Interviewer: The target is a head-tail adaptor protein: MRVLEFSVMGQQIEKRGDFSGLVAGSEQYMTAKFYFDREWAGKVKVAEFRRIDSKIAECFSEKITGNCCIVRTEVLHGKKWYVNVVGLGKDGMKLSTNRVEVKQEE

The starting nanobody, numbered sequentially like the target, is: QVQLVESGGGMVQPGGSLRLSCAASGFTIRKYRMSWVRRAPGKGPEWVSYIFAGGTIPIYADSVKGRFTISRDNAKNTLYLQMNSLKPEDTALYYCARGQKGGNGDTEYWGQGTQVTVSS

Predicted structure:
Amino acid sequence: MRVLEFSVMGQQIEKRGDFSGLVAGSEQYMTAKFYFDREWAGKVKVAEFRRIDSKIAECFSEKITGNCCIVRTEVLHGKKWYVNVVGLGKDGMKLSTNRVEVKQEE
Amino acid sequence: QVQLVESGGGMVQPGGSLRLSCAASGFTIRKYRMSWVRRAPGKGPEWVSYIFAGGTIPIYADSVKGRFTISRDNAKNTLYLQMNSLKPEDTALYYCARGQKGGNGDTEYWGQGTQVTVSS
């Protein structure tokens, strides 16, 4: 099982480490691991995944627990998919990131 | 062409229940983060609940946990808020909202709002 890592600093998410050699549809699922800065502390965190390689874009959301969540099979079949993170605080505070693109070979 | 139309508000006694509806058009609610936000008199907006794209992950403000339930019916393209055990402090104008694409900004579209008044 491969782990895909991301750095999350303020409203910016970036790929962290090695994303080479990804092949669309080769894995049933992967683990996404997130490294959050202090701005994200105490927030409920949700990853939003989007696959856009057909007329109908597919979207999936995963709650981040222990700084990790799964990347579902449906997302992993895409040549391109995107992830962003949303953090929800108690006092109406909401923090969200850009989308980062993950490319996969056929 | 995006439209959000809230309904189901009204006057209710403490302890009562209401179900709010938000009919969406111009987009598919399944594909977007959807939320309920409220404005009490003299206060700024307060998020109440979120339901995230592609899934059924509901998140609630602490003030409403256990009393309110967010849901959506993708076939009817409609978002709901079931409100039980209502309290006077729940009195507010309730808005249905759609989140923005991408990571910047919070809410791209709002409805007109539906008034909920809880008083004896």

Designer: Nothing here has been measured; every structure and every effect on binding is a model's prediction.

Interviewer: The first design is Gln100Glu + Asn104Arg, in the binder's CDR3 loop. Gln100 has no lasting target contact, and Asn104 grazes target Ser96 and Thr97. Should this count as a gain-of-binding variant?

Designer: Yes, it is predicted to gain binding, and becomes the working design. Arg104 forms a salt bridge with target Glu39, hydrogen-bonds to Gln11 and rests against Leu95, while Glu100 brushes target Ser96. The loop gains backbone hydrogen bonds, though binder Asp106 loses its salt bridge to target Lys94. Arginine's reach and charge may help, but neither mutation is tested alone.

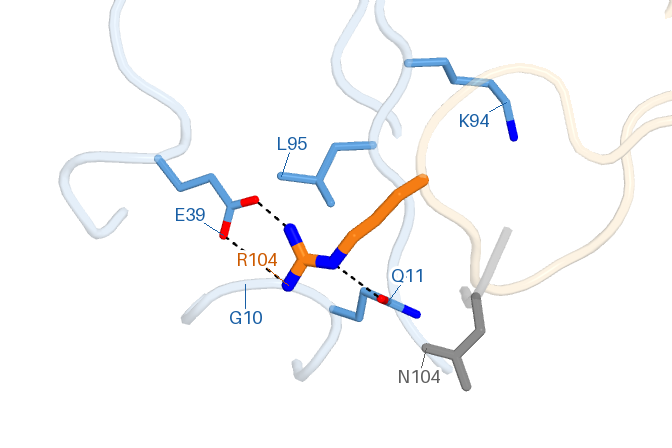
Asn104Arg near target Gln11, Glu39 and Leu95, with the old side chain gray, the new one orange and target residues blue. In every panel, a dashed line is a polar contact in that particular model; the text counts only contacts that most of the models share.

Interviewer: Next is Arg33Thr + Gly105Ala. Arg33, in CDR1, forms a salt bridge with target Glu48 and leans on Val86; Gly105 shares a backbone hydrogen bond with target Lys94. Would this bind less well than the working design?

Designer: Yes, far less well in the prediction, with no reliable pose. Threonine cannot replace the salt bridge, which is a plausible cause, although the mutations come together.

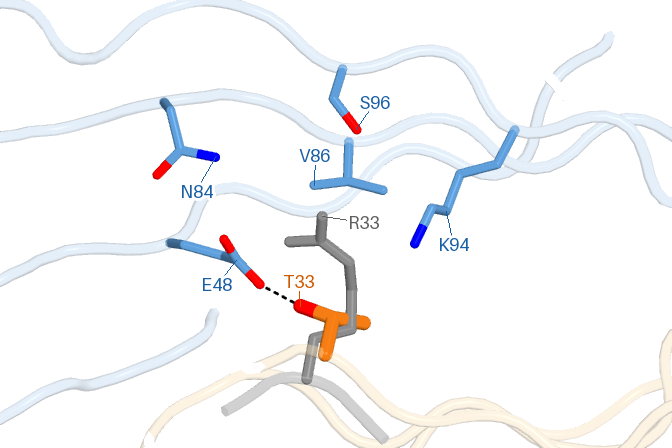
Arg33Thr near target Glu48, Val86 and Lys94.

Interviewer: What's the binding outcome of Arg33Asn alone, replacing that same partner of target Glu48?

Designer: A large predicted reduction, again without a dependable pose. This isolates position 33. Asparagine is polar but short and neutral, which suggests the site needs arginine's length, its charge or both.

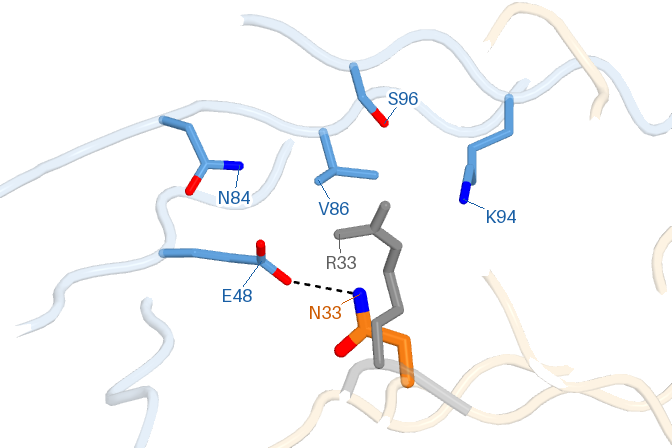
Arg33Asn beside target Glu48, Asn84 and Val86.

Interviewer: Consider Gly103Glu + Arg104Tyr. Gly103 hydrogen-bonds through its backbone to target Ser96, and Arg104 holds target Gln11, Glu39 and Leu95. Where does this land relative to the working design?

Designer: On par, as modelled, so it is not kept. The pose shifts, with Tyr104 lying against target Asn98 and Glu103 just reaching it. Binder Asp106 regains its salt bridge to target Lys94, perhaps offsetting the lost arginine contacts.

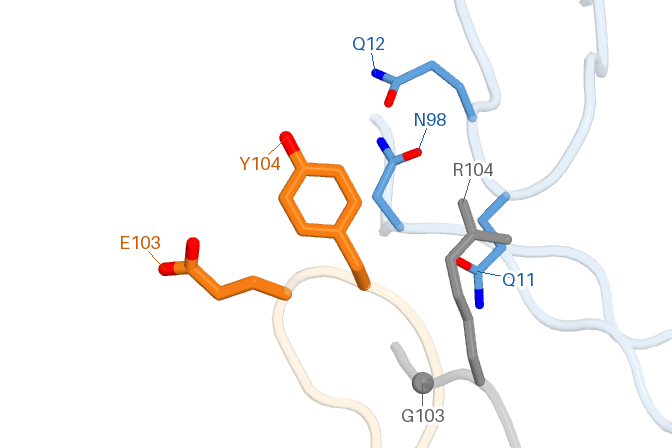
Gly103Glu + Arg104Tyr with target Gln11, Gln12 and Asn98.

Interviewer: Gly105Tyr puts an aromatic ring on the residue whose backbone bonds to target Lys94. Should it be considered a gain?

Designer: No, the predicted effect is neutral. Tyr105 only skims target Gln11, and binder Arg104 loses its bonds to target Gln11 and Glu39. Those interactions therefore seem dispensable.

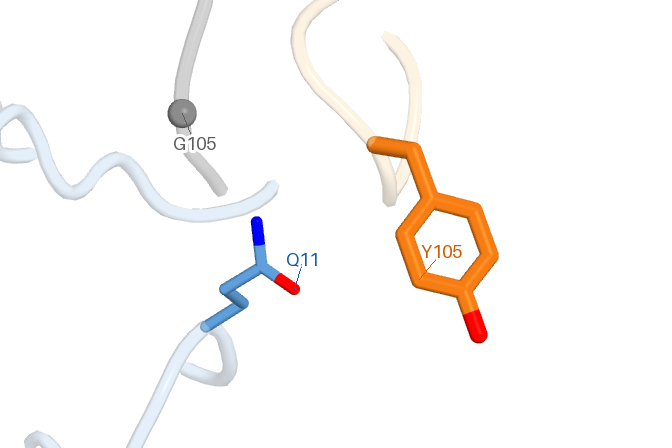
Gly105Tyr beside target Gln11.

Interviewer: Gly103Trp + Gly105Trp replaces the glycines whose backbones pair with target Ser96 and Lys94. Would it bind less well?

Designer: Yes, computed binding is far weaker, and no convincing pose emerges. Tyrosine is tolerated at 105, so the trouble may be tryptophan at either position, or their combined bulk beside the target strand.

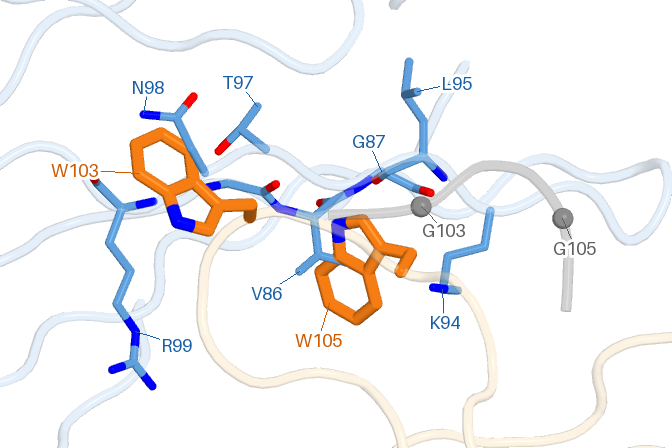
Gly103Trp + Gly105Trp near target Val86, Lys94, Leu95 and Thr97.

Interviewer: Now Phe52Val + Lys101Thr. Phe52, in CDR2, sits against target Val46, Glu48, Ser61, Val86 and Leu88. Lys101, in CDR3, touches the like-charged target Arg99. What's the binding outcome?

Designer: A large reduction is predicted, with no trustworthy pose. Valine is probably too small to cover the mostly hydrophobic patch beneath the phenylalanine ring, though Lys101Thr could share the blame.

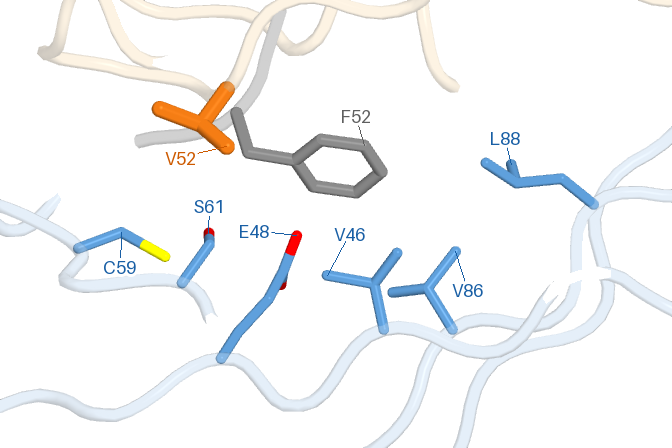
Phe52Val among target Val46, Val86 and Leu88.

Interviewer: Where does Gly103Glu land by itself, given that glycine's backbone bonding to target Ser96?

Designer: Level with the working design in predicted binding, so it is set aside. Glu103 finds no steady partner. Binder Lys101 gains hydrogen bonds to target Ser96 and Thr97, and binder Asp106 pairs with target Lys94, while binder Arg104 leaves target Gln11. The exchanges appear to cancel.

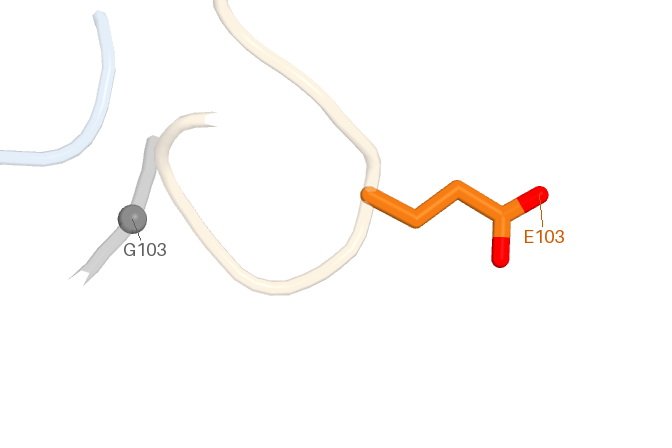
Gly103Glu, with no target residue close enough to be drawn.

Interviewer: Gly105Ala alone adds a methyl group where the backbone meets target Lys94. Is that a gain-of-binding variant?

Designer: No, modelled binding is about the same. Ala105 has no stable contact, and binder Gly103 loses its bonds to target Ser96, apparently at little cost. This points to Arg33Thr as the damaging half of the earlier pair.

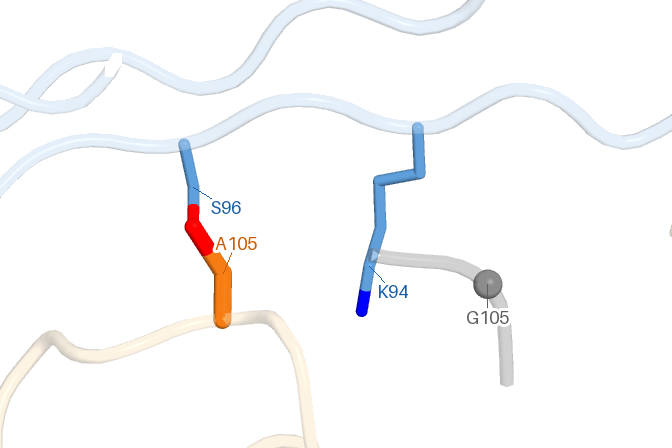
Gly105Ala near target Lys94 and Ser96.

Interviewer: Arg104Asp reverses the charge of the residue touching target Glu39, Gln11 and Leu95. Would it bind less well?

Designer: No, it is expected to bind about as well, and the working design stays. Asp104 grazes target Ser96, and binder Trp47 gains a hydrogen bond to the backbone of target Met93. That cautions against crediting the first improvement to the Glu39 salt bridge.

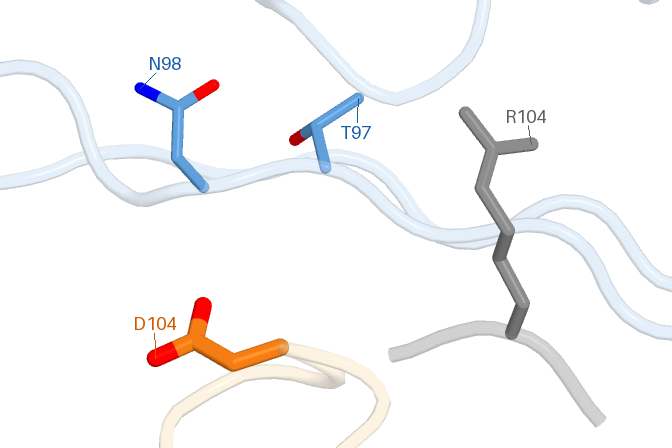
Arg104Asp near target Thr97 and Asn98.

Interviewer: In Gly55Ser + Lys101Gln, the CDR2 glycine has no regular contact, while the lysine lies against target Arg99. What's the binding outcome?

Designer: A predicted improvement, and both mutations join the working design. The pose shifts: Gln101 rests on target Lys55, Ser55 brushes target Ser61, and the backbone of binder Gly54 bonds to target Arg72. Binder Ile57 leaves target Ser61 and Glu62. Removing a positive charge beside Arg99 may relieve repulsion, but the serine could also contribute.

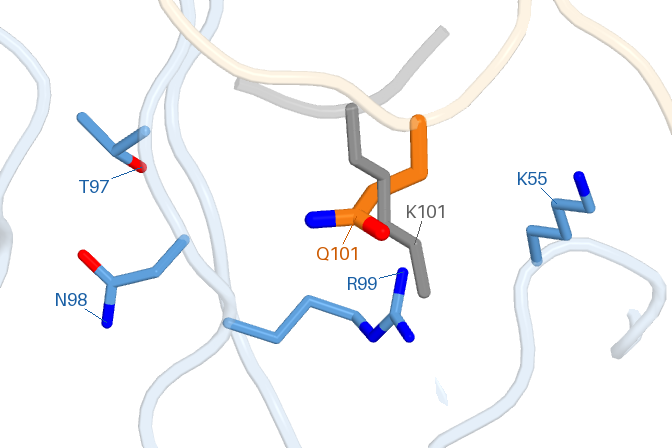
Lys101Gln with target Lys55, Asn98 and Arg99.

Interviewer: Phe52Arg + Glu100Ser changes the ring covering target Val46, Val86 and Leu88, and a glutamate now grazing target Lys55. Where does it land?

Designer: Far below the working design in the prediction, with no settled pose. Burying a charge on that hydrophobic patch is probably costly, even with target Glu48 nearby. Both designs lacking Phe52 fare badly, though each carries a second mutation.

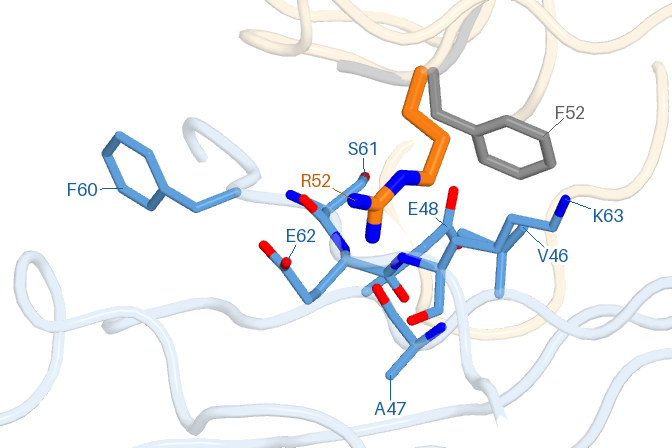
Phe52Arg near target Val46, Glu48 and Ser61.

Interviewer: Take Gly54Leu + Gly103Ser. The Gly54 backbone bonds to target Cys59 and Arg72, while Gly103 now has no steady contact. Should this be considered a gain?

Designer: No, the computed effect is neutral, and neither is kept. Leu54 lightly touches target Cys59 and Phe60, as Ser103 does target Arg99. Binder Gln101 gains contacts with target Asn84 and Thr97, possibly balancing a backbone bond lost between binder Ala53 and target Ser61.

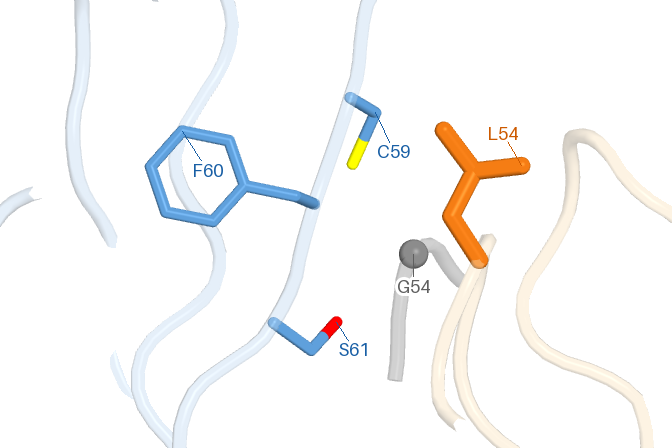
Gly54Leu beside target Cys59, Phe60 and Ser61.

Interviewer: Arg33Leu + Ser55Arg replaces the salt-bridge partner of target Glu48 and the serine skimming target Ser61. Would it bind less well?

Designer: Yes, far less well, by prediction. Leu33 makes no lasting contact, and in a shifted pose Arg55 lies on target Phe60 while binder Ala53 loses its hold on target Cys59 and Ser61. An arginine added elsewhere apparently cannot stand in for Arg33.

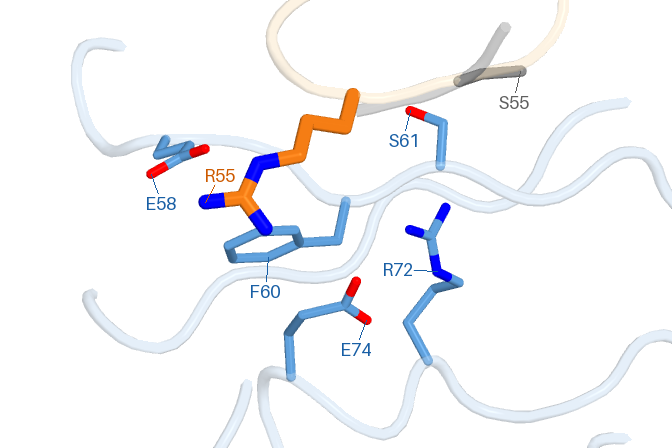
Ser55Arg near target Glu58, Phe60 and Arg72.

Interviewer: Gly103Glu comes up again, on the present working design, where the glycine has no consistent target contact. What's the binding outcome?

Designer: A large predicted improvement, and it is carried forward. Glu103 only grazes target Arg99, but binder Gln101 now packs against target Asn84 and Asn98 and bonds to the Thr97 backbone. Attraction to Arg99 may help seat the loop, though the contacts don't fully explain so large a gain. The same mutation is neutral before Gly55Ser + Lys101Gln, so its value depends on that background.

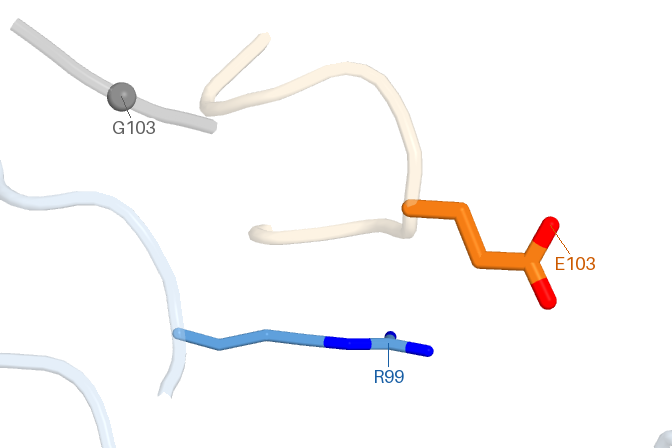
Gly103Glu beside target Arg99.

Interviewer: Next is Arg33Lys + Asp106Leu. Arg33 pairs with target Glu48; Asp106 forms a salt bridge with target Lys94 and a hydrogen bond with Ser96. Where does this land?

Designer: Far below the working design, as modelled, with no credible pose. Lysine keeps the charge but lacks arginine's broad hydrogen-bonding head, and leucine cannot make aspartate's polar interactions. Either could be responsible.

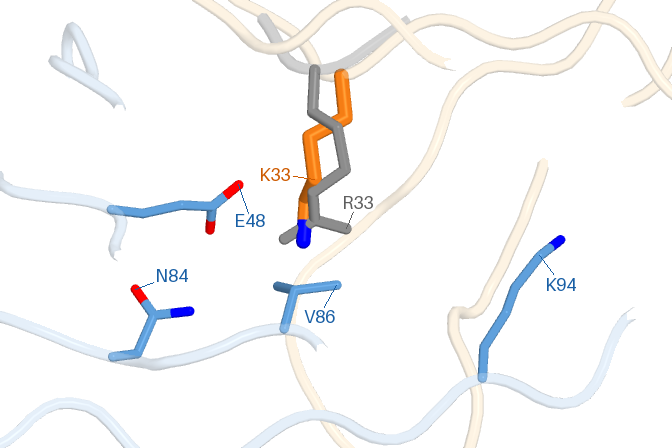
Arg33Lys with target Glu48, Asn84 and Lys94.

Interviewer: Arg33His + Gly54Phe changes the partner of target Glu48 and the glycine whose backbone bonds to target Arg72. Is it a gain-of-binding variant?

Designer: No, it is predicted to lose binding heavily, and cannot be placed with confidence. Histidine is shorter and mostly uncharged, so it probably fails to keep the salt bridge. Leucine was tolerated at 54 in an earlier pair, but phenylalanine might not be.

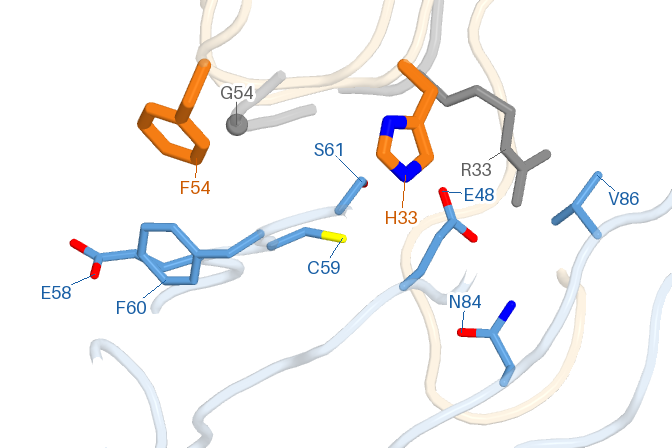
Arg33His + Gly54Phe near target Glu48, Cys59 and Phe60.

Interviewer: In Tyr50Trp + Gln101Glu, the CDR2 tyrosine rests on target Leu88 and Lys94, and the glutamine contacts target Asn84 and Thr97 through Arg99. Would it bind less well?

Designer: Yes, predicted binding is much weaker. Trp50 spreads onto target Val86 and Gly87, but binder Trp47 loses its contacts with target Leu88, Gly89 and Gly92. Glu101 contacts only target Arg99. The larger ring may displace Trp47, or the new charge may unsettle CDR3; the pair cannot separate these.

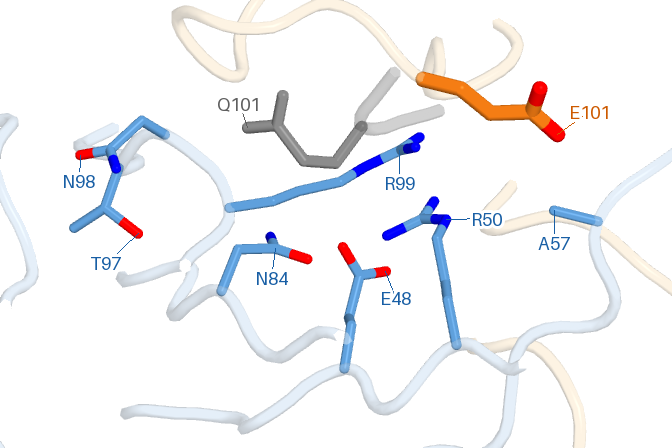
Gln101Glu among target Glu48, Arg50, Asn84 and Arg99.

Interviewer: Which design is best overall?

Designer: The one carrying Gly55Ser + Gln100Glu + Lys101Gln + Gly103Glu + Asn104Arg. It has a confidently modelled interface and is predicted to bind far better than the start: QVQLVESGGGMVQPGGSLRLSCAASGFTIRKYRMSWVRRAPGKGPEWVSYIFAGSTIPIYADSVKGRFTISRDNAKNTLYLQMNSLKPEDTALYYCARGEQGERGDTEYWGQGTQVTVSS

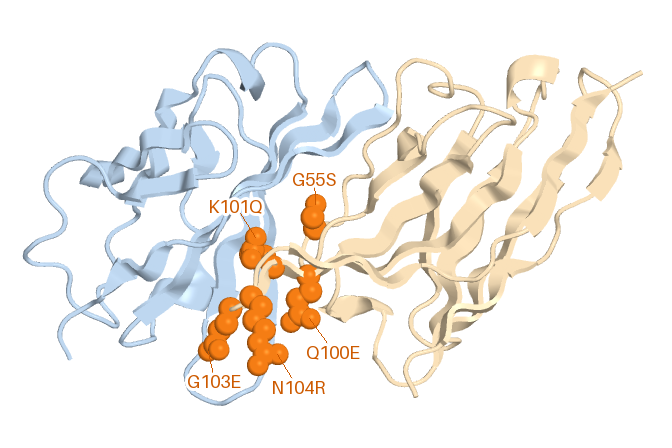
The whole final complex, with the target pale blue, the binder pale orange and side chains that differ from the start as orange spheres.

Interviewer: What does this target want from a binder?

Designer: The predictions favor aromatic and hydrophobic cover for the target's strands, with binder Trp47, Tyr50, Phe52 and Ile59 over target Val44, Val46, Val86 and Leu88. Around that patch they favor complementary charges, above all binder Arg33 against target Glu48. Binder Asp62 also meets target Lys90, and binder Asp106 and Glu108 meet target Lys94, though none of these acids is tested alone. The CDR2 backbone adds hydrogen bonds to target Ser61 and Arg72.

Near target Arg99, the favored binder combination is neutral, polar glutamine at 101 and glutamate at 103, in a design with serine at 55. Binder positions 104 and 105 accept quite different side chains where tested singly. The predictions argue against replacing Arg33 and, less directly because the mutations come in pairs, against shrinking or charging Phe52, making Asp106 hydrophobic, putting tryptophans at both 103 and 105, or combining a larger ring at 50 with an acid at 101.